Designing a nanobody against a bacterial thioesterase

The target is a bacterial thioesterase, an enzyme that hydrolyses thioester bonds. The nanobody's site on it is a stretch of beta strands and their neighbouring loops.

Target sequence: MARIKIELPQEFDFSTEIPLRISDINYGGHLGHDSVVSLTHEARVRFLREYGYSELNIEGSALIVSDLVVVYRSEAFYGETVKIDIAVCDFNKYGCDLVYRITDKETQREIARVKTGIVFFDYATKKVVNVPEKFKSLFASKDEYKITIV

Starting nanobody: EVQLVESGGGLVQPGGSLRLSCAASGRTSGLSVMAWFRQAPGQEREFVAGIFLLAGIPLYADSVRGRFTNSRDNSKNTLYLQMNSLRAEDTAVYYCAALGARGGGEFEEAEDYDYWGQGTLVTVSS

Backbone model:
Amino acid sequence: MARIKIELPQEFDFSTEIPLRISDINYGGHLGHDSVVSLTHEARVRFLREYGYSELNIEGSALIVSDLVVVYRSEAFYGETVKIDIAVCDFNKYGCDLVYRITDKETQREIARVKTGIVFFDYATKKVVNVPEKFKSLFASKDEYKITIV
Amino acid sequence: EVQLVESGGGLVQPGGSLRLSCAASGRTSGLSVMAWFRQAPGQEREFVAGIFLLAGIPLYADSVRGRFTNSRDNSKNTLYLQMNSLRAEDTAVYYCAALGARGGGEFEEAEDYDYWGQGTLVTVSS
């Protein structure tokens, strides 16, 4: 079975901490796979707010998630707080990748790596549009980041 | 592995319509984009239309916008291209292509796509 590997960048652009709630836990007693995606979404919204943005407005354009990769590393449990680091990587004409490292705040144990593909979109014209230049200018190149199928 | 099989090509008069199909099989859950490219004799493959599979958002080349429509049957893993108001310059071999979620790449550039079908010929002539 093919495996996907996310190689993280050396530096991240944003970090936030989210205490796990009982609603994040599946019936097996650990952090649910769907909950990882939900935590990623919360972290992304917090990241955008740091720059005065929202998913509907980044320099006048909307952000659309075009794809998603999750690599699960270890389980997490009720009562733990996760730290989520975000890096903006790999710009192209229409978007970029957002790369997430999810760790336990107390022990630094790695819980998951996530990538969301991002495209910029204009809801008024219903067209995919170019990455806003001001957004692109905020973030340094992250040459170490890559995704491979092993 | 992903396999792509196109069908629906043929001979049609200017102003006519055709509907192309691309059946995807194999490990399709990891795909990010499916697209149509075309290649006329002596030309490089050019982007025609695509769709971001997760969001359901189409992307069209300017030369076909308003005449061609992408759609997808999620239950059958099939991408359709409805081609209306066909012109002689639409004559080409049409290829289905797919890009995995592994990141990178320009969505309108053929060299960035991971999987390709064998192509189906569309001829528009009187």

The site offers nonpolar side chains such as Ile64, Val119, Phe121 and Ile147, the polar pair Ser66 and Asp67, and a loop bearing Asn92, Lys93 and Tyr94. Numbering runs sequentially along each chain and follows no antibody scheme. All structures and effects on binding here are a prediction model's estimates, and none is measured. Each round makes replacements in the template, the best design so far, which at first is the starting nanobody.

1. What does A110P, in the binder's CDR3 loop, do? Predicted affinity decreases, and alanine stays. Neither residue keeps steady contact with the target, so the interface offers no explanation. Proline restricts the backbone and may disturb the shape of the loop.

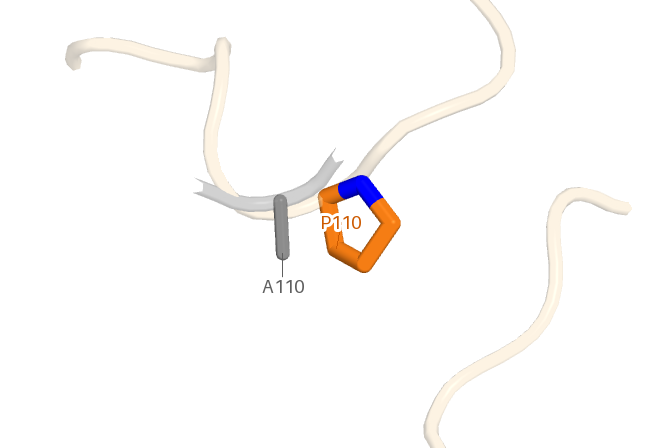
A110P has no target residue close enough to draw; close-ups show the old side chain in gray, the new one in orange and any target residues in blue. These views use one predicted model apiece and draw its polar contacts as dashes; the description keeps to bonds found in a majority of the models.

2. What happens when A101G removes a methyl group from CDR3? Predicted affinity is lower, so the template is unchanged. Glycine keeps the backbone hydrogen bond to target Lys115 but loses alanine's packing against target Asp67. New backbone hydrogen bonds from binder Gly103 and Gly105 to target Ser66 and Tyr94 apparently cannot repay the lost packing or the added flexibility.

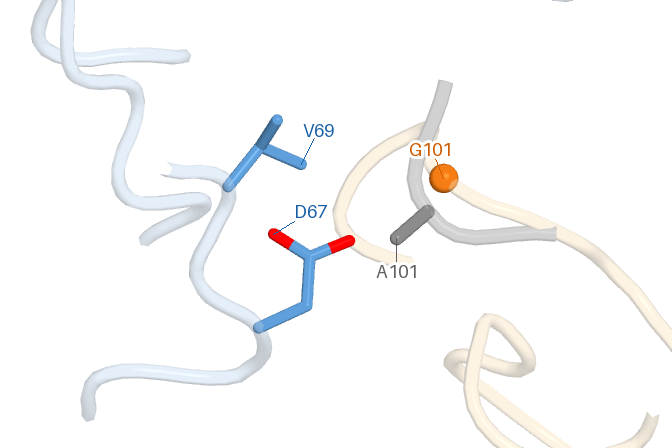
A101G beside target Asp67 and Val69.

3. How does CDR3 respond to G105P? Predicted affinity is about the same, and proline is not adopted. Glycine's backbone hydrogen bond to target Asn92 gives way to glancing contact with Asn92 and Tyr94. The loop gains backbone bonds to target Asp67, Asn92 and Asp97 while losing the one to Lys115 and some packing, so the changes may cancel.

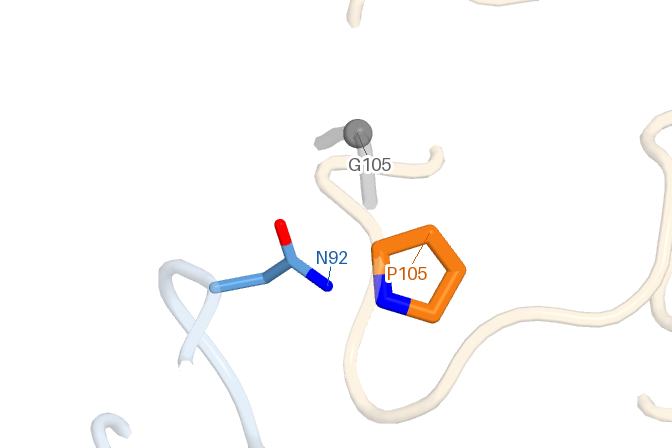
G105P near target Asn92, with the old binder laid onto the new pose.

4. What if R102V trades a long, charged CDR3 side chain for a short, branched one? Predicted affinity increases, and this design becomes the template. Arginine rests against target Ile147 alone, whereas valine nestles among Ile4, Ile147, Thr148 and Ile149. This largely nonpolar patch probably suits a compact hydrocarbon better than a charge that needs water around it.

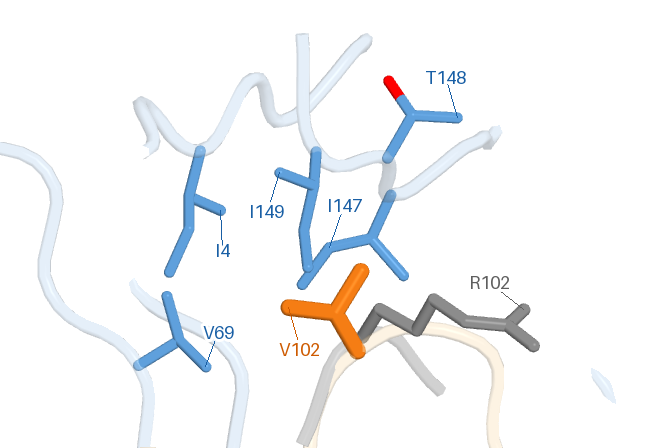
R102V with target Ile4, Val69, Ile147, Thr148 and Ile149.

5. What comes of putting an aromatic ring into CDR2 with I57F? Predicted affinity is much lower, and isoleucine remains. Phenylalanine keeps isoleucine's contacts with target Ile64 and Phe121 and also reaches Tyr123, so lost contact is not the explanation. The rigid ring may fit this surface less comfortably than a branched chain.

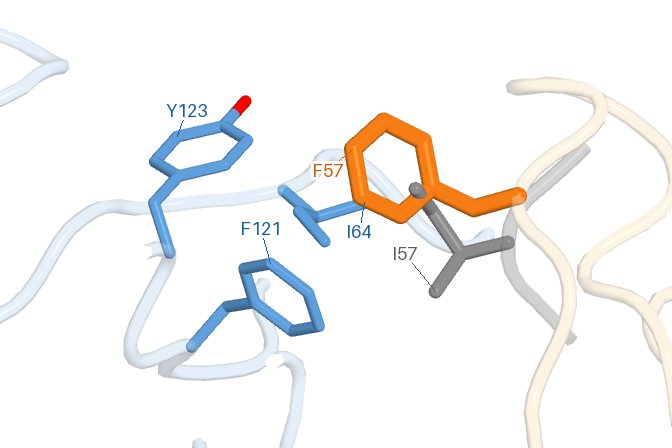
I57F with target Ile64, Phe121 and Tyr123.

6. How does L54F/A101K/E106Q, spanning CDR2 and CDR3, fare? Predicted affinity decreases sharply, and the set is dropped. In the template, binder Leu54 lies along target Val65, Ser66 and Asp67, binder Ala101 meets Asp67 and Lys115, and binder Glu106 engages Asn92 and Lys93. The variant cannot be placed reliably. Two larger side chains might crowd the strand around target Asp67, but no single replacement can be blamed.

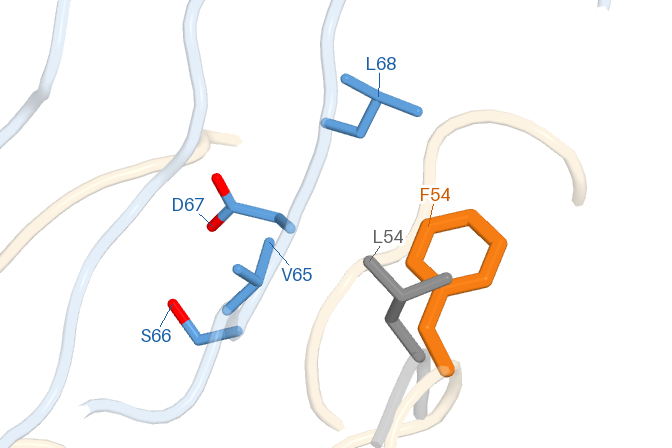
L54F with target Val65, Ser66, Asp67 and Leu68, the variant laid onto the earlier design's pose.

7. And G100L/E106D/F107Y, all within CDR3? Predicted affinity is higher, and all three enter the template. Binder position 100 has no steady target contact before or after. The shorter Asp106 gives up packing on target Asn92 and a bond to the Lys93 backbone, and now only grazes Lys93. Binder Tyr107 stays against target Tyr94 and shifts from Val128 to Val119. In CDR2, Ile57 and Leu59 gain contact with target Val128, and Leu59 with Tyr94, although binder Asp62 loses its salt bridge to target Lys127. Better nonpolar packing may explain the gain, but the credit belongs to the set.

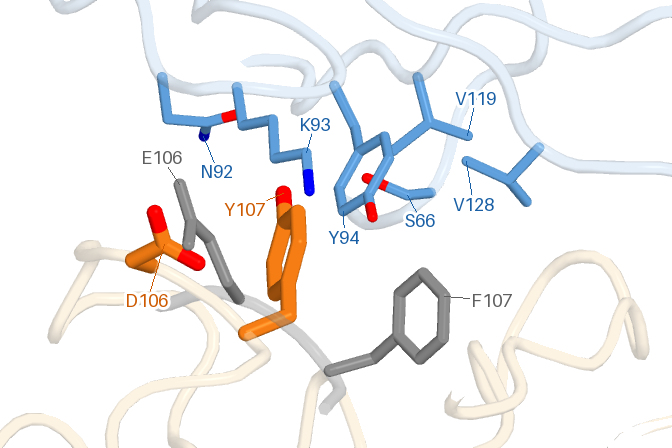
F107Y and E106D with target Ser66, Asn92, Lys93, Tyr94, Val119 and Val128.

8. What does S32H bring to CDR1? Predicted affinity decreases, so serine is retained. Serine packs against target Asp67 and hydrogen bonds to it, and histidine does both with Ser66 as well. Meanwhile, binder Phe52 and Ile57 lose target Val128, and binder Leu54 loses target Val65. The added polar contact seems to come at the expense of CDR2 packing.

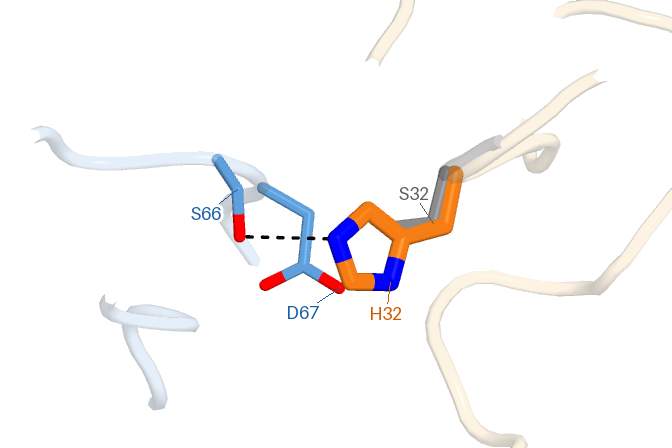
S32H beside target Ser66 and Asp67.

9. What follows when F52S/L54M/L59R remodels CDR2? Predicted affinity is far lower, and the template stands. The original residues cover much of the target's surface: Phe52 lies on Ser66, Val119 and Val128, Leu54 on Val65 through Asp67, and Leu59 on Tyr94 and Val128. No dependable arrangement emerges for the variant. Removing a ring and adding a charge plausibly spoils this nonpolar face, though the effects cannot be separated.

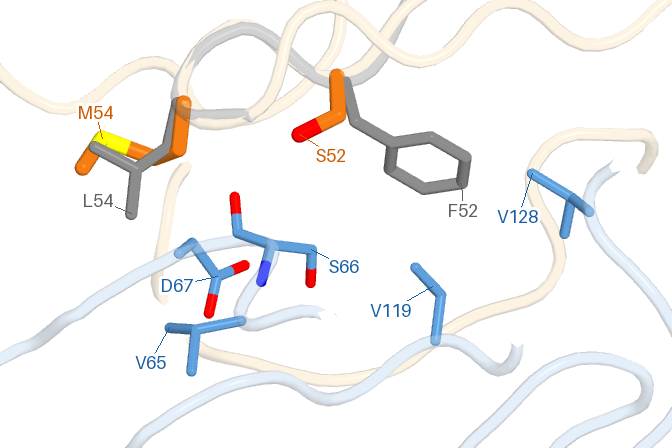
L54M and F52S with target Val65, Ser66, Asp67, Val119 and Val128, the variant laid onto the earlier design's pose.

10. How does an amide serve in CDR1, with S32N? Predicted affinity decreases greatly, and serine again stays. Asparagine keeps the same packing and hydrogen bonding with target Asp67, and binder Asp106 gains a bond to the target's Lys93 backbone, so the contacts do not explain the loss. Serine's small hydroxyl may fit especially well, but size alone cannot be the rule, since the larger histidine costs less.

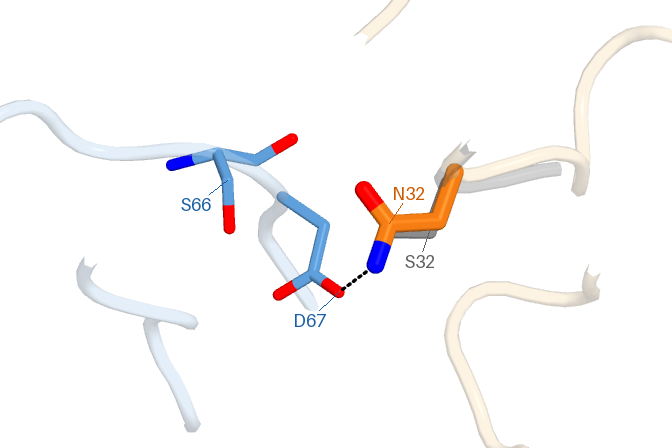
S32N beside target Ser66 and Asp67.

11. Where does L54M/V102L/D106Q, in CDR2 and CDR3, lead? To lower predicted affinity, so none is kept. Binder Met54 adds target Leu68 to leucine's contacts. Binder Gln106 packs against target Asn92 and bonds to the backbone of Lys93, a residue aspartate only brushes. However, binder Leu102 loses target Ile4 and Val69 while gaining Thr148, and binder Tyr107 exchanges target Val119 for Asn92. The lost nonpolar contacts may outweigh the additions.

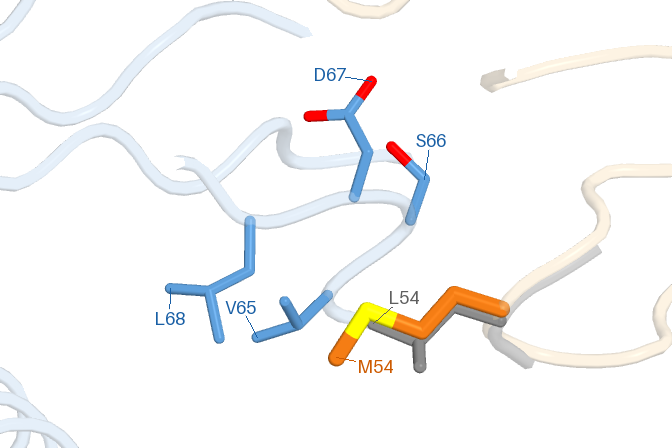
L54M with target Val65, Ser66, Asp67 and Leu68.

12. What does I57F do in the present template? Predicted affinity is lower, and isoleucine keeps its place. The ring still meets target Ile64 and Phe121 but lacks isoleucine's contact with Val128. Binder Phe52 and Leu59 lose Val128 too, and Leu59 leaves target Tyr94. Gains elsewhere, including the salt bridge from binder Asp62 to target Lys127, do not compensate. Both rounds with this replacement suggest that the ring fits poorly here.

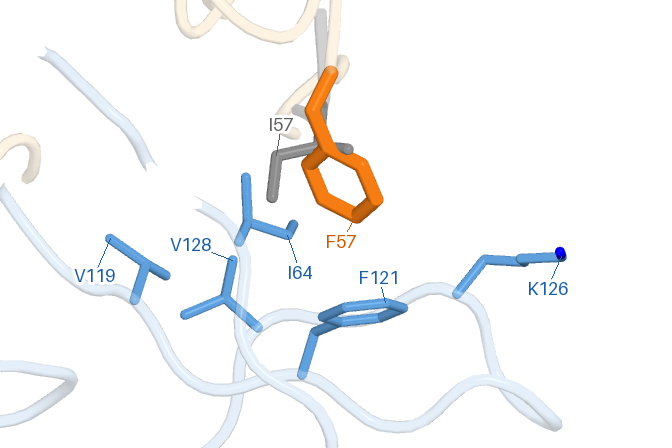
I57F with target Ile64, Val119, Phe121, Lys126 and Val128.

13. What is the effect of trimming CDR1 with R27A? Predicted affinity is essentially unchanged, and the template keeps arginine. That side chain only skims target Met1 and Ala2, and alanine makes no lasting contact. So light a touch at the end of the target chain probably contributes little.

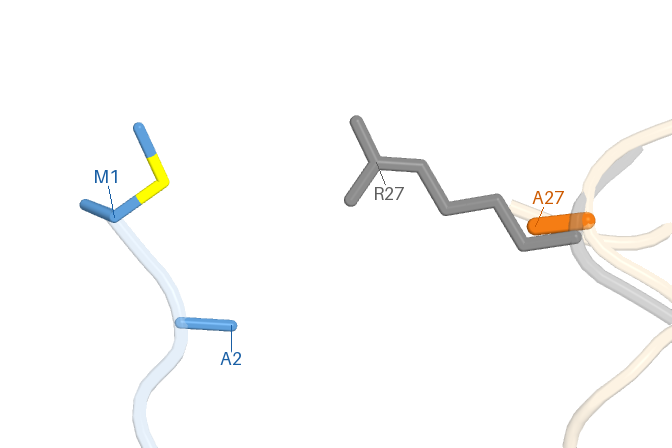
R27A near target Met1 and Ala2.

14. What does the CDR3 replacement A101K do by itself? Predicted affinity decreases, and alanine is retained. Lysine preserves the contacts with target Asp67 and Lys115, adds packing on Val69 and bonds to the Leu68 backbone. Binder Asp106 gains contact with target Lys93, while binder Ile57 loses target Val128. Even beside an acidic residue, confining a long, charged chain may cost more than it returns. With glycine also disfavored, a methyl group appears to suit this position.

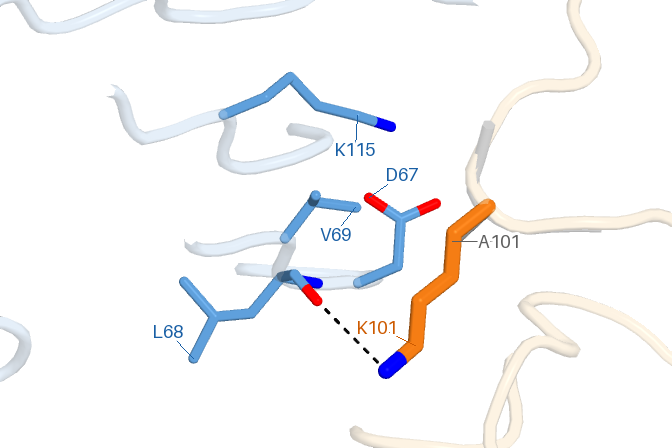
A101K with target Asp67, Leu68, Val69 and Lys115.

15. What if E108D shortens an acidic CDR3 side chain by one carbon? Predicted affinity increases, making this the template. Aspartate keeps the hydrogen bond and packing with target Tyr94 but gives up the salt bridge to Lys93. Elsewhere, binder Asp62 pairs with target Lys127, binder Asp106 bonds to target Asn92, and binder Val102 reaches target Thr148, while CDR2 loses some contact with Tyr94 and Val128. The shorter chain may let the binder settle more favorably overall.

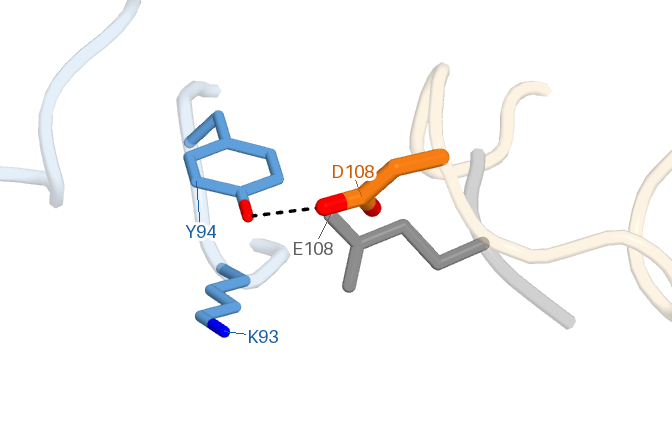
E108D beside target Lys93 and Tyr94.

16. How does A55F/G103V/D106V, which adds nonpolar side chains to CDR2 and CDR3, turn out? Predicted affinity is much lower, and the set is discarded. In the template, binder Ala55 and Gly103 lightly touch target Val65 and Ile147, respectively, and binder Asp106 bonds to target Asn92 and rests against Tyr94. The variant's position on the target is uncertain. Crowding, reduced loop flexibility and the loss of a hydrogen bond are all possible causes.

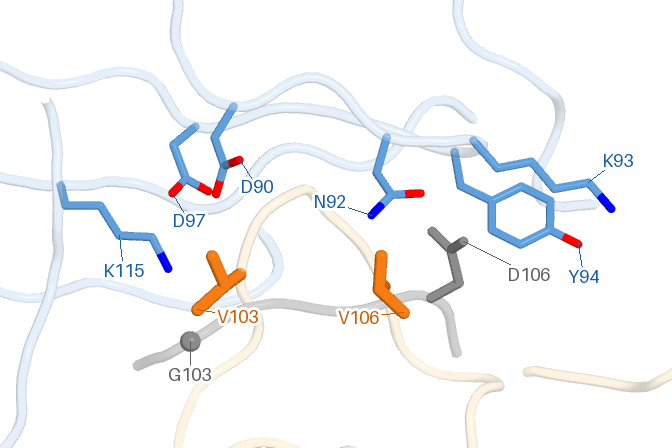
D106V and G103V with target Asp90, Asn92, Lys93, Tyr94, Asp97 and Lys115, the variant laid onto the earlier design's pose.

17. What changes with L100S in CDR3? Predicted affinity stays about level, and leucine remains. Leucine has only marginal contact with target Ile149, and serine has no steady partner. This suggests that the leucine side chain matters little to the gain in round 7, although glycine itself is not retested.

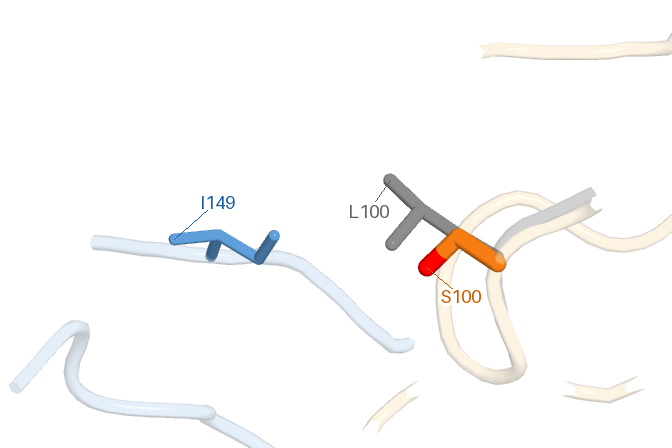
L100S near target Ile149.

The best design overall comes from round 15 and carries G100L/R102V/E106D/F107Y/E108D. Its predicted affinity is much higher than that of the starting nanobody, and its interface is modelled with confidence.

Final nanobody: EVQLVESGGGLVQPGGSLRLSCAASGRTSGLSVMAWFRQAPGQEREFVAGIFLLAGIPLYADSVRGRFTNSRDNSKNTLYLQMNSLRAEDTAVYYCAALLAVGGGDYDEAEDYDYWGQGTLVTVSS

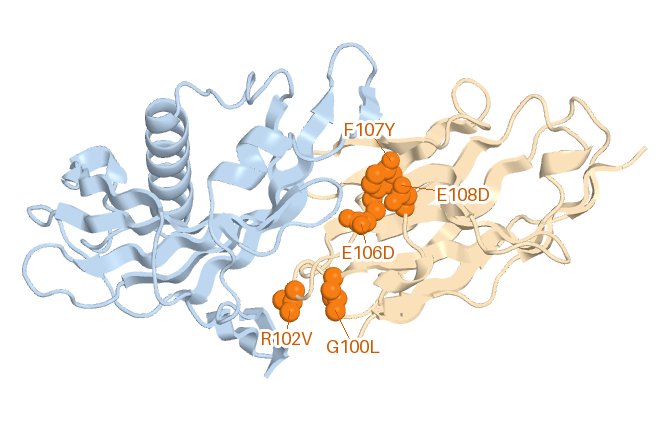
The final complex, with the target in pale blue, the binder in pale orange and the side chains that differ from the start as orange spheres.

What, then, does this target want from a binder? The predictions favor nonpolar side chains matched in shape to two patches. A compact valine at binder position 102 suits the patch formed by target Ile4, Ile147 and Ile149. Binder Phe52, Leu54 and Ile57 cover the surface around target Ile64, Val65, Val119, Phe121 and Val128, with the aromatic binder Tyr107 lying against target Tyr94 and Val128.

Beside target Asp67, the predictions favor small residues, serine at binder position 32 and alanine at 101. At the target's Asn92 and Tyr94, they favor short hydrogen-bonding side chains, binder Asp106 and Asp108, though only the latter is tested alone.

They argue against phenylalanine at binder position 57, histidine or asparagine at 32, glycine or lysine at 101, and proline at 110. With less certainty about the cause, they also disfavor sets that strip CDR2 of its nonpolar face or add bulk at several interface positions together. A side chain that touches more of the target often has lower predicted affinity here, so each replacement is best judged by its effect on the whole interface.